Scientist: The site on this BACON domain-containing protein from a Cyclobacteriaceae bacterium is a stretch of strands and loops where hydrophobic side chains mingle with polar ones. How does a helical minibinder cover the greasy parts without stranding the polar groups?
The target sequence is MKIHFFSETRFTRIVLTYMLIALASTFSRCSSGDEPTANKPRKVRYEITGNFSGTFTVVYTALTGGSRVENNVPIGWSMEMDYPASTLSISIGAQASTLGSPGQTAVIRIYVNEKQVKSSQGIAGSLGEIVIPTIAYSF
The 68-residue starting binder is DDDDDDSSSRSRFQKLMEFFQETYDEKGGDFDAAKEEVLEEMEEEGVDEEVRESFMRYMRQFERFMNQ

Colleague: It starts by laying helices 1 and 3 against the site. All structures and outcomes here are model predictions, so experiments might show something different.

Scientist: What does the binder mutation F62W, in helix 3, do?

Colleague: The candidate ranks about the same, so the starting design remains the current lead. Phenylalanine rests on target Q95, and tryptophan also reaches T57 and V59. Binder Q21 loses its hydrogen bond to target T57, which may cancel the gain.

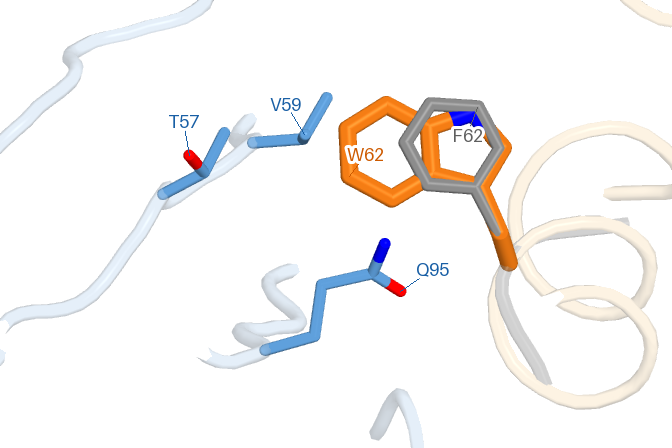
F62W beside target T57, V59 and Q95, with the old side chain gray, the new one orange and target residues blue. In every panel, a dashed line is a polar contact in that particular model; the description keeps to bonds found in a majority of the models.

Scientist: And F65Y, further along that helix?

Colleague: It ranks worse. Phenylalanine lies against target V59 and T134, while the tyrosine candidate has no reliably predicted placement. The added hydroxyl may be hard to accommodate there.

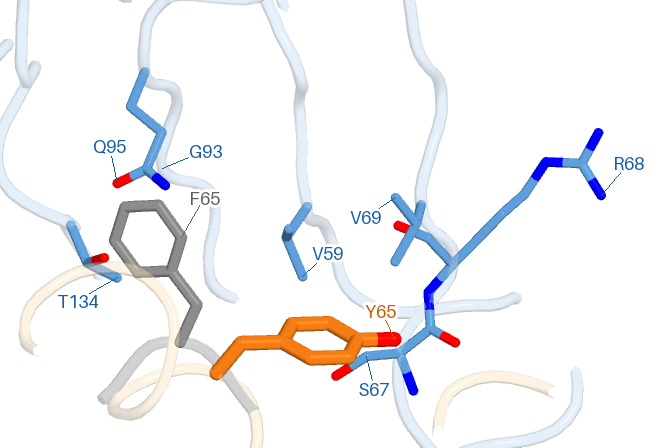
F65Y overlaid on the earlier pose, near target V59, G93, Q95 and T134.

Scientist: What about F65L?

Colleague: The modelled interface improves greatly, making this the current lead. Leucine keeps target V59 and trades T134 for G93, A94 and Q95. The binder shifts, gaining a backbone hydrogen bond from its F62 to target Q95 but losing some contacts at its M17, Q21 and E50. Glycine has no side chain, so a compact leucine may settle closer to the strand at G93 than a ring can.

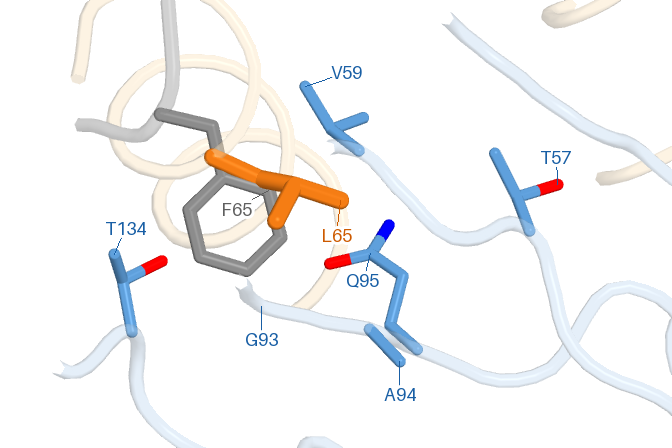
F65L with target V59, G93, A94, Q95 and T134.

Scientist: How does E22V fare, in helix 1?

Colleague: The ranking is essentially unchanged, and the mutation is left out. Glutamate touches the target's R10, outside the main site, and valine has no lasting target contact. That interaction seems dispensable.

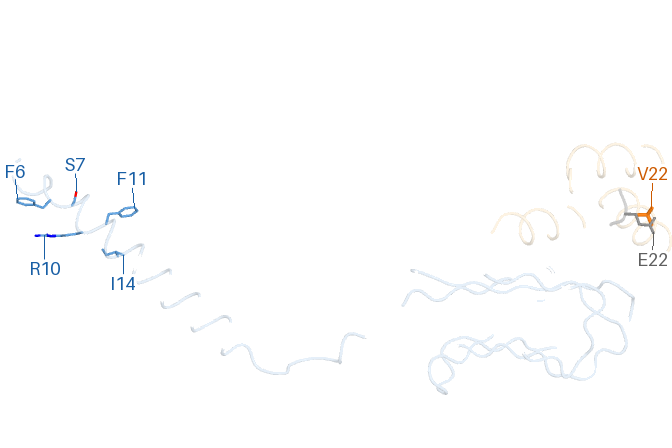
E22V near target F6, S7, R10, F11 and I14.

Scientist: And M17S, in the same helix?

Colleague: It is predicted to destabilize the complex severely. Methionine covers target T98 and L99, whereas serine makes a hydrogen bond to the backbone of S97. That bond probably cannot repay the lost hydrophobic packing.

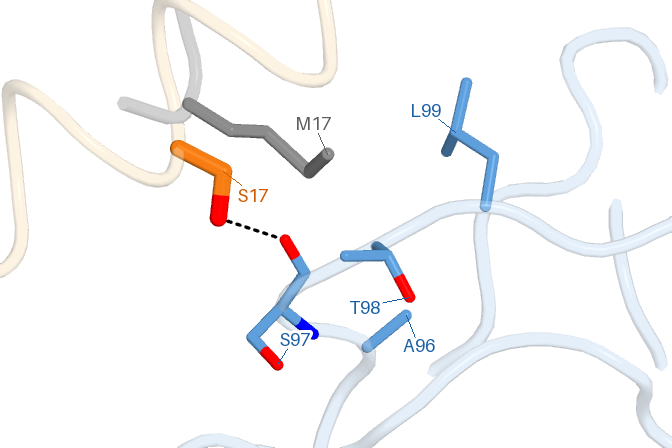
M17S beside target A96, S97, T98 and L99.

Scientist: What happens with Y58R, in helix 3?

Colleague: This candidate ranks better and becomes the current lead, carrying Y58R/F65L. Like tyrosine, arginine leans on target Q95 and hydrogen bonds to the A96 backbone, but it adds hydrogen bonds to Q95. The binder shifts again, and its Q61 bonds to target Q95 and the I132 backbone, although its F62 gives up the bond to Q95. A flexible side chain rich in hydrogen bond donors appears to suit this polar patch.

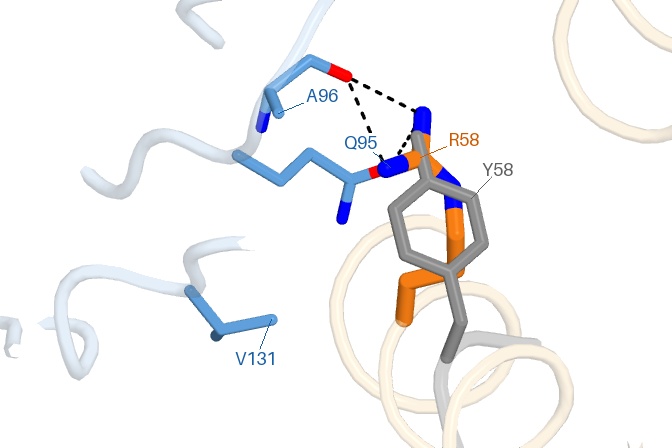
Y58R with target Q95, A96 and V131.

Scientist: What about S54F, a turn earlier?

Colleague: The modelled interface deteriorates sharply. Serine sits against target E129, and with phenylalanine the binder's placement becomes uncertain. A large nonpolar ring may crowd that charged loop residue.

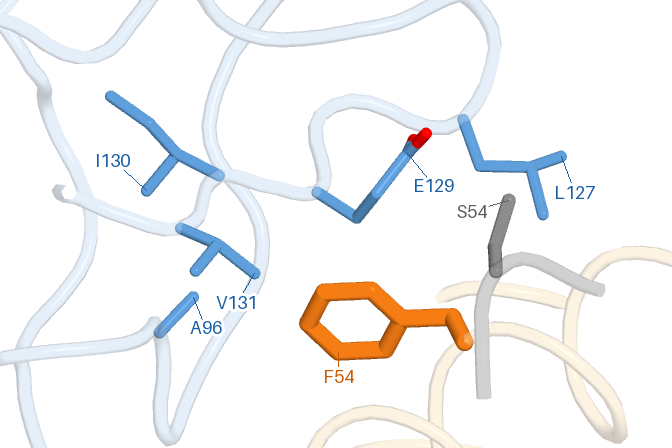
S54F near target A96, L127, E129, I130 and V131.

Scientist: And Y24M, in helix 1?

Colleague: It ranks far worse. Tyrosine only grazes target V69, and methionine keeps no consistent target contact. So small a difference doesn't explain the drop, though the ring might support the binder's own fold.

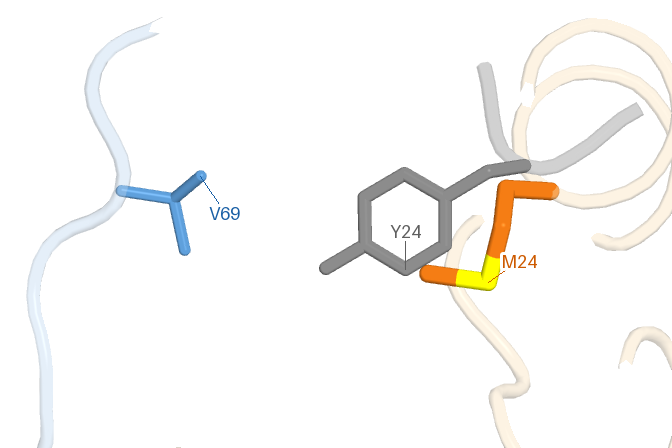
Y24M beside target V69.

Scientist: Does M17S behave differently now that the binder has R58?

Colleague: No, it is again predicted to destabilize the complex strongly. Methionine's contact with target L99 gives way to the same serine bond to the S97 backbone. The repeat suggests that this position needs a nonpolar side chain.

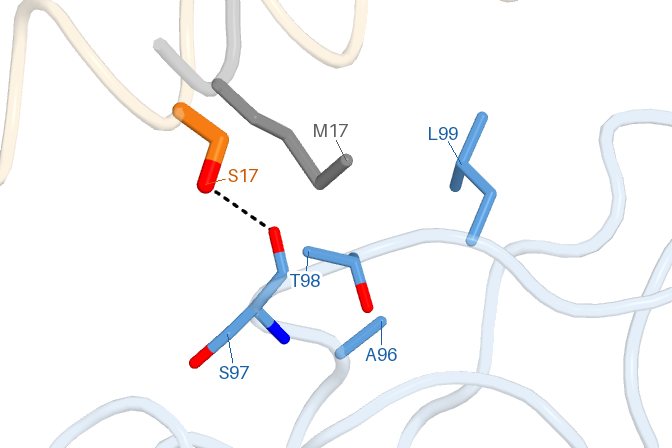
M17S in the R58 binder, with target A96, S97, T98 and L99.

Scientist: How about Y24W?

Colleague: That ranks worse. Tryptophan presses more fully on target V69 than tyrosine does, so the contacts don't account for the result. More contact is no guarantee of a better design.

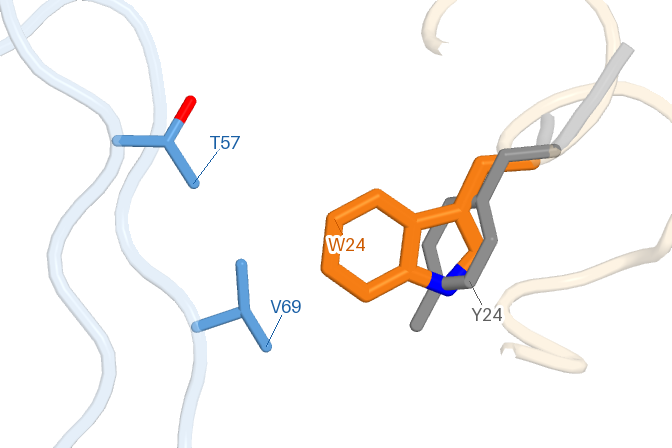
Y24W with target T57 and V69.

Scientist: What does V51H do, in helix 3?

Colleague: The modelled interface deteriorates markedly. Valine just brushes target L127, and the histidine candidate yields no dependable pose. A larger, polar ring may fit poorly beside that leucine or within the binder itself.

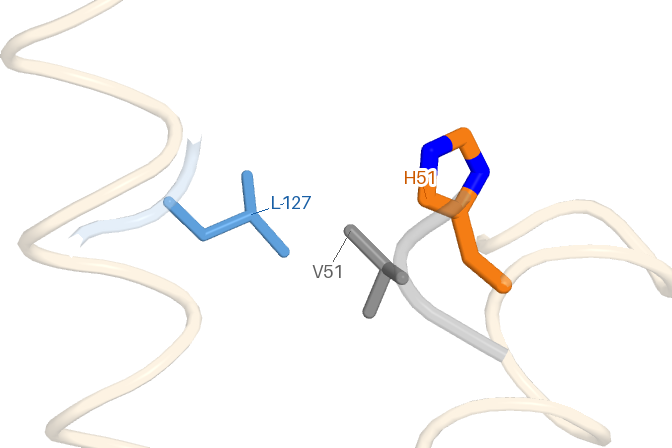
V51H overlaid on the earlier pose, beside target L127.

Scientist: What if L65F restores the original phenylalanine?

Colleague: It ranks much worse. Leucine now contacts target V59, I92, G93 and T134, with a backbone hydrogen bond to S67. Phenylalanine keeps all of that except I92. The difference looks modest, but with the earlier mutations here it suggests that leucine's shape fits these strands better than an aromatic ring.

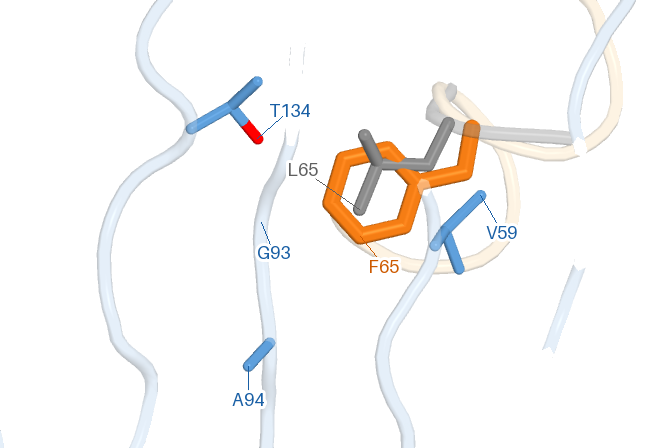
L65F with target V59, G93, A94 and T134.

Scientist: And Q68V, at the binder's tail?

Colleague: The modelled interface is about as good as before, so the current lead stays. Glutamine's hydrogen bond to target S91 becomes a faint valine contact, while binder R57 gains a salt bridge to target E129. Either the two offset each other or the tail matters little.

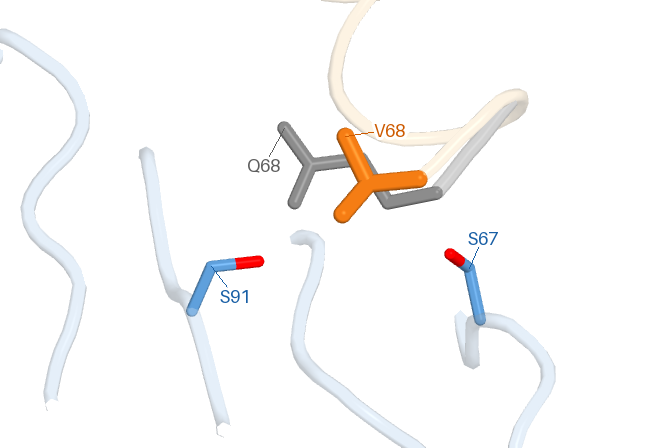
Q68V beside target S67 and S91.

Scientist: What about Q61K, in helix 3?

Colleague: It is predicted to destabilize the complex. Glutamine hydrogen bonds to target Q95, T134 and the I132 backbone, while lysine hardly reaches Q95. Binder R58 also loses a bond to target Q95. An amide can both donate and accept hydrogen bonds, whereas lysine's amine only donates, which may be why the network unravels.

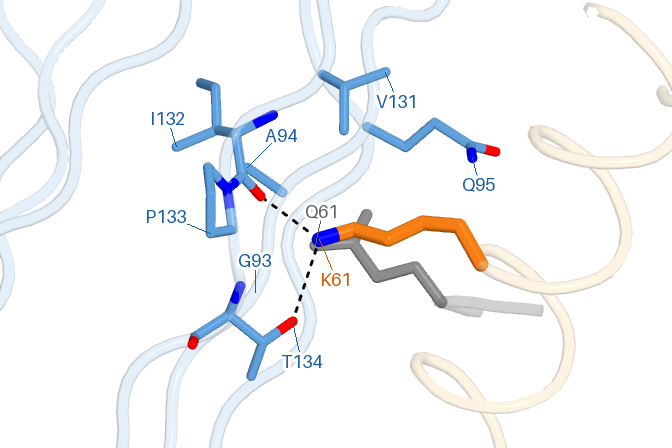
Q61K with target Q95, V131, I132, P133 and T134.

Scientist: And M17I?

Colleague: The modelled interface improves, and this candidate takes over as the current lead. Isoleucine keeps methionine's contact with target L99 and adds S97. Binder Q14 now rests on target L99 and hydrogen bonds to the S97 and L99 backbones, though binder M66 leaves target V69. The stiffer, branched side chain may seat helix 1 more snugly against that loop.

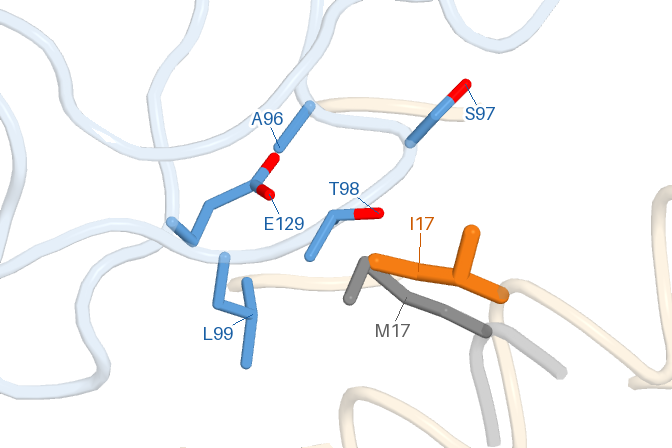
M17I with target A96, S97, T98, L99 and E129.

Scientist: What happens if R58Y brings the tyrosine back?

Colleague: The candidate ranks far worse. Tyrosine preserves the packing on target Q95 and the bonds involving backbone. It loses arginine's side-chain bond to Q95 and a salt bridge that arginine now makes with target E129, and binder Q61 also lets go of Q95. Both charge and hydrogen bonding probably contribute to the preference for arginine.

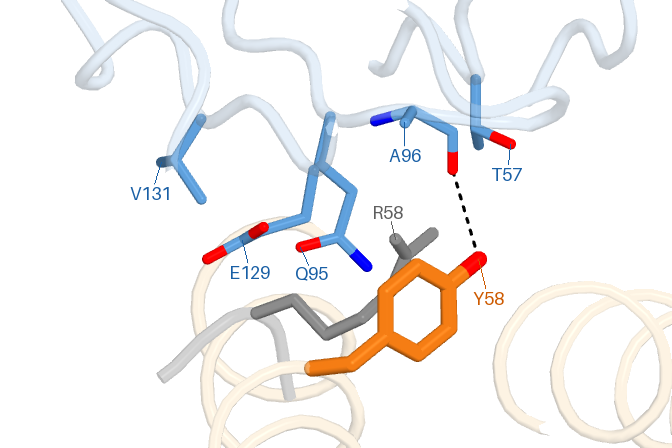
R58Y with target T57, Q95, A96, E129 and V131.

Scientist: Which design comes out best overall?

Colleague: The one carrying M17I/Y58R/F65L, which ranks far better than the start and has a confidently predicted interface.
Its sequence is DDDDDDSSSRSRFQKLIEFFQETYDEKGGDFDAAKEEVLEEMEEEGVDEEVRESFMRRMRQFERLMNQ

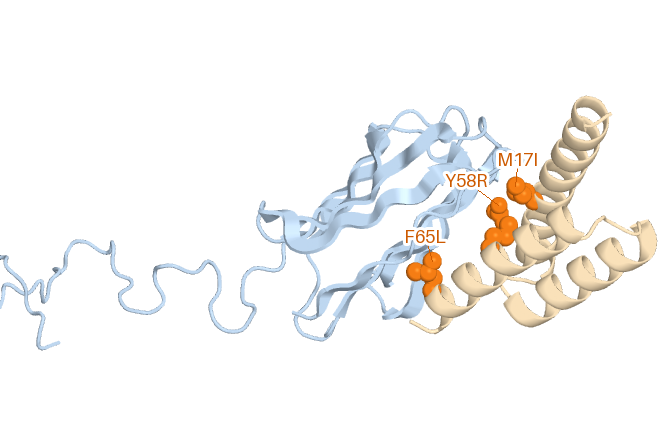
The final complex, with the target pale blue, the binder pale orange and the side chains changed by M17I/Y58R/F65L as orange spheres.

Scientist: So what does this target want from a binder?

Colleague: The predictions favor two aliphatic anchors with a polar network between them. Binder L65 lies on the strands around target V59, I92 and G93, and binder I17 meets target S97 and L99. In the middle, binder R58 and Q61 share target Q95, with the arginine reaching E129 and the glutamine reaching T134 and the I132 backbone. Binder R10, F13 and Q14 also gather around target L99, though no candidate changes them.

The predictions also favor keeping binder Y24, V51 and S54, however modest their contacts look. The substitutions at binder positions 22, 62 and 68 make little difference. What the predictions disfavor in the binder is an aromatic ring at 65, serine at 17, tyrosine at 58, lysine at 61, and bulky rings at 51 or 54 beside the target's L127 and E129 loop.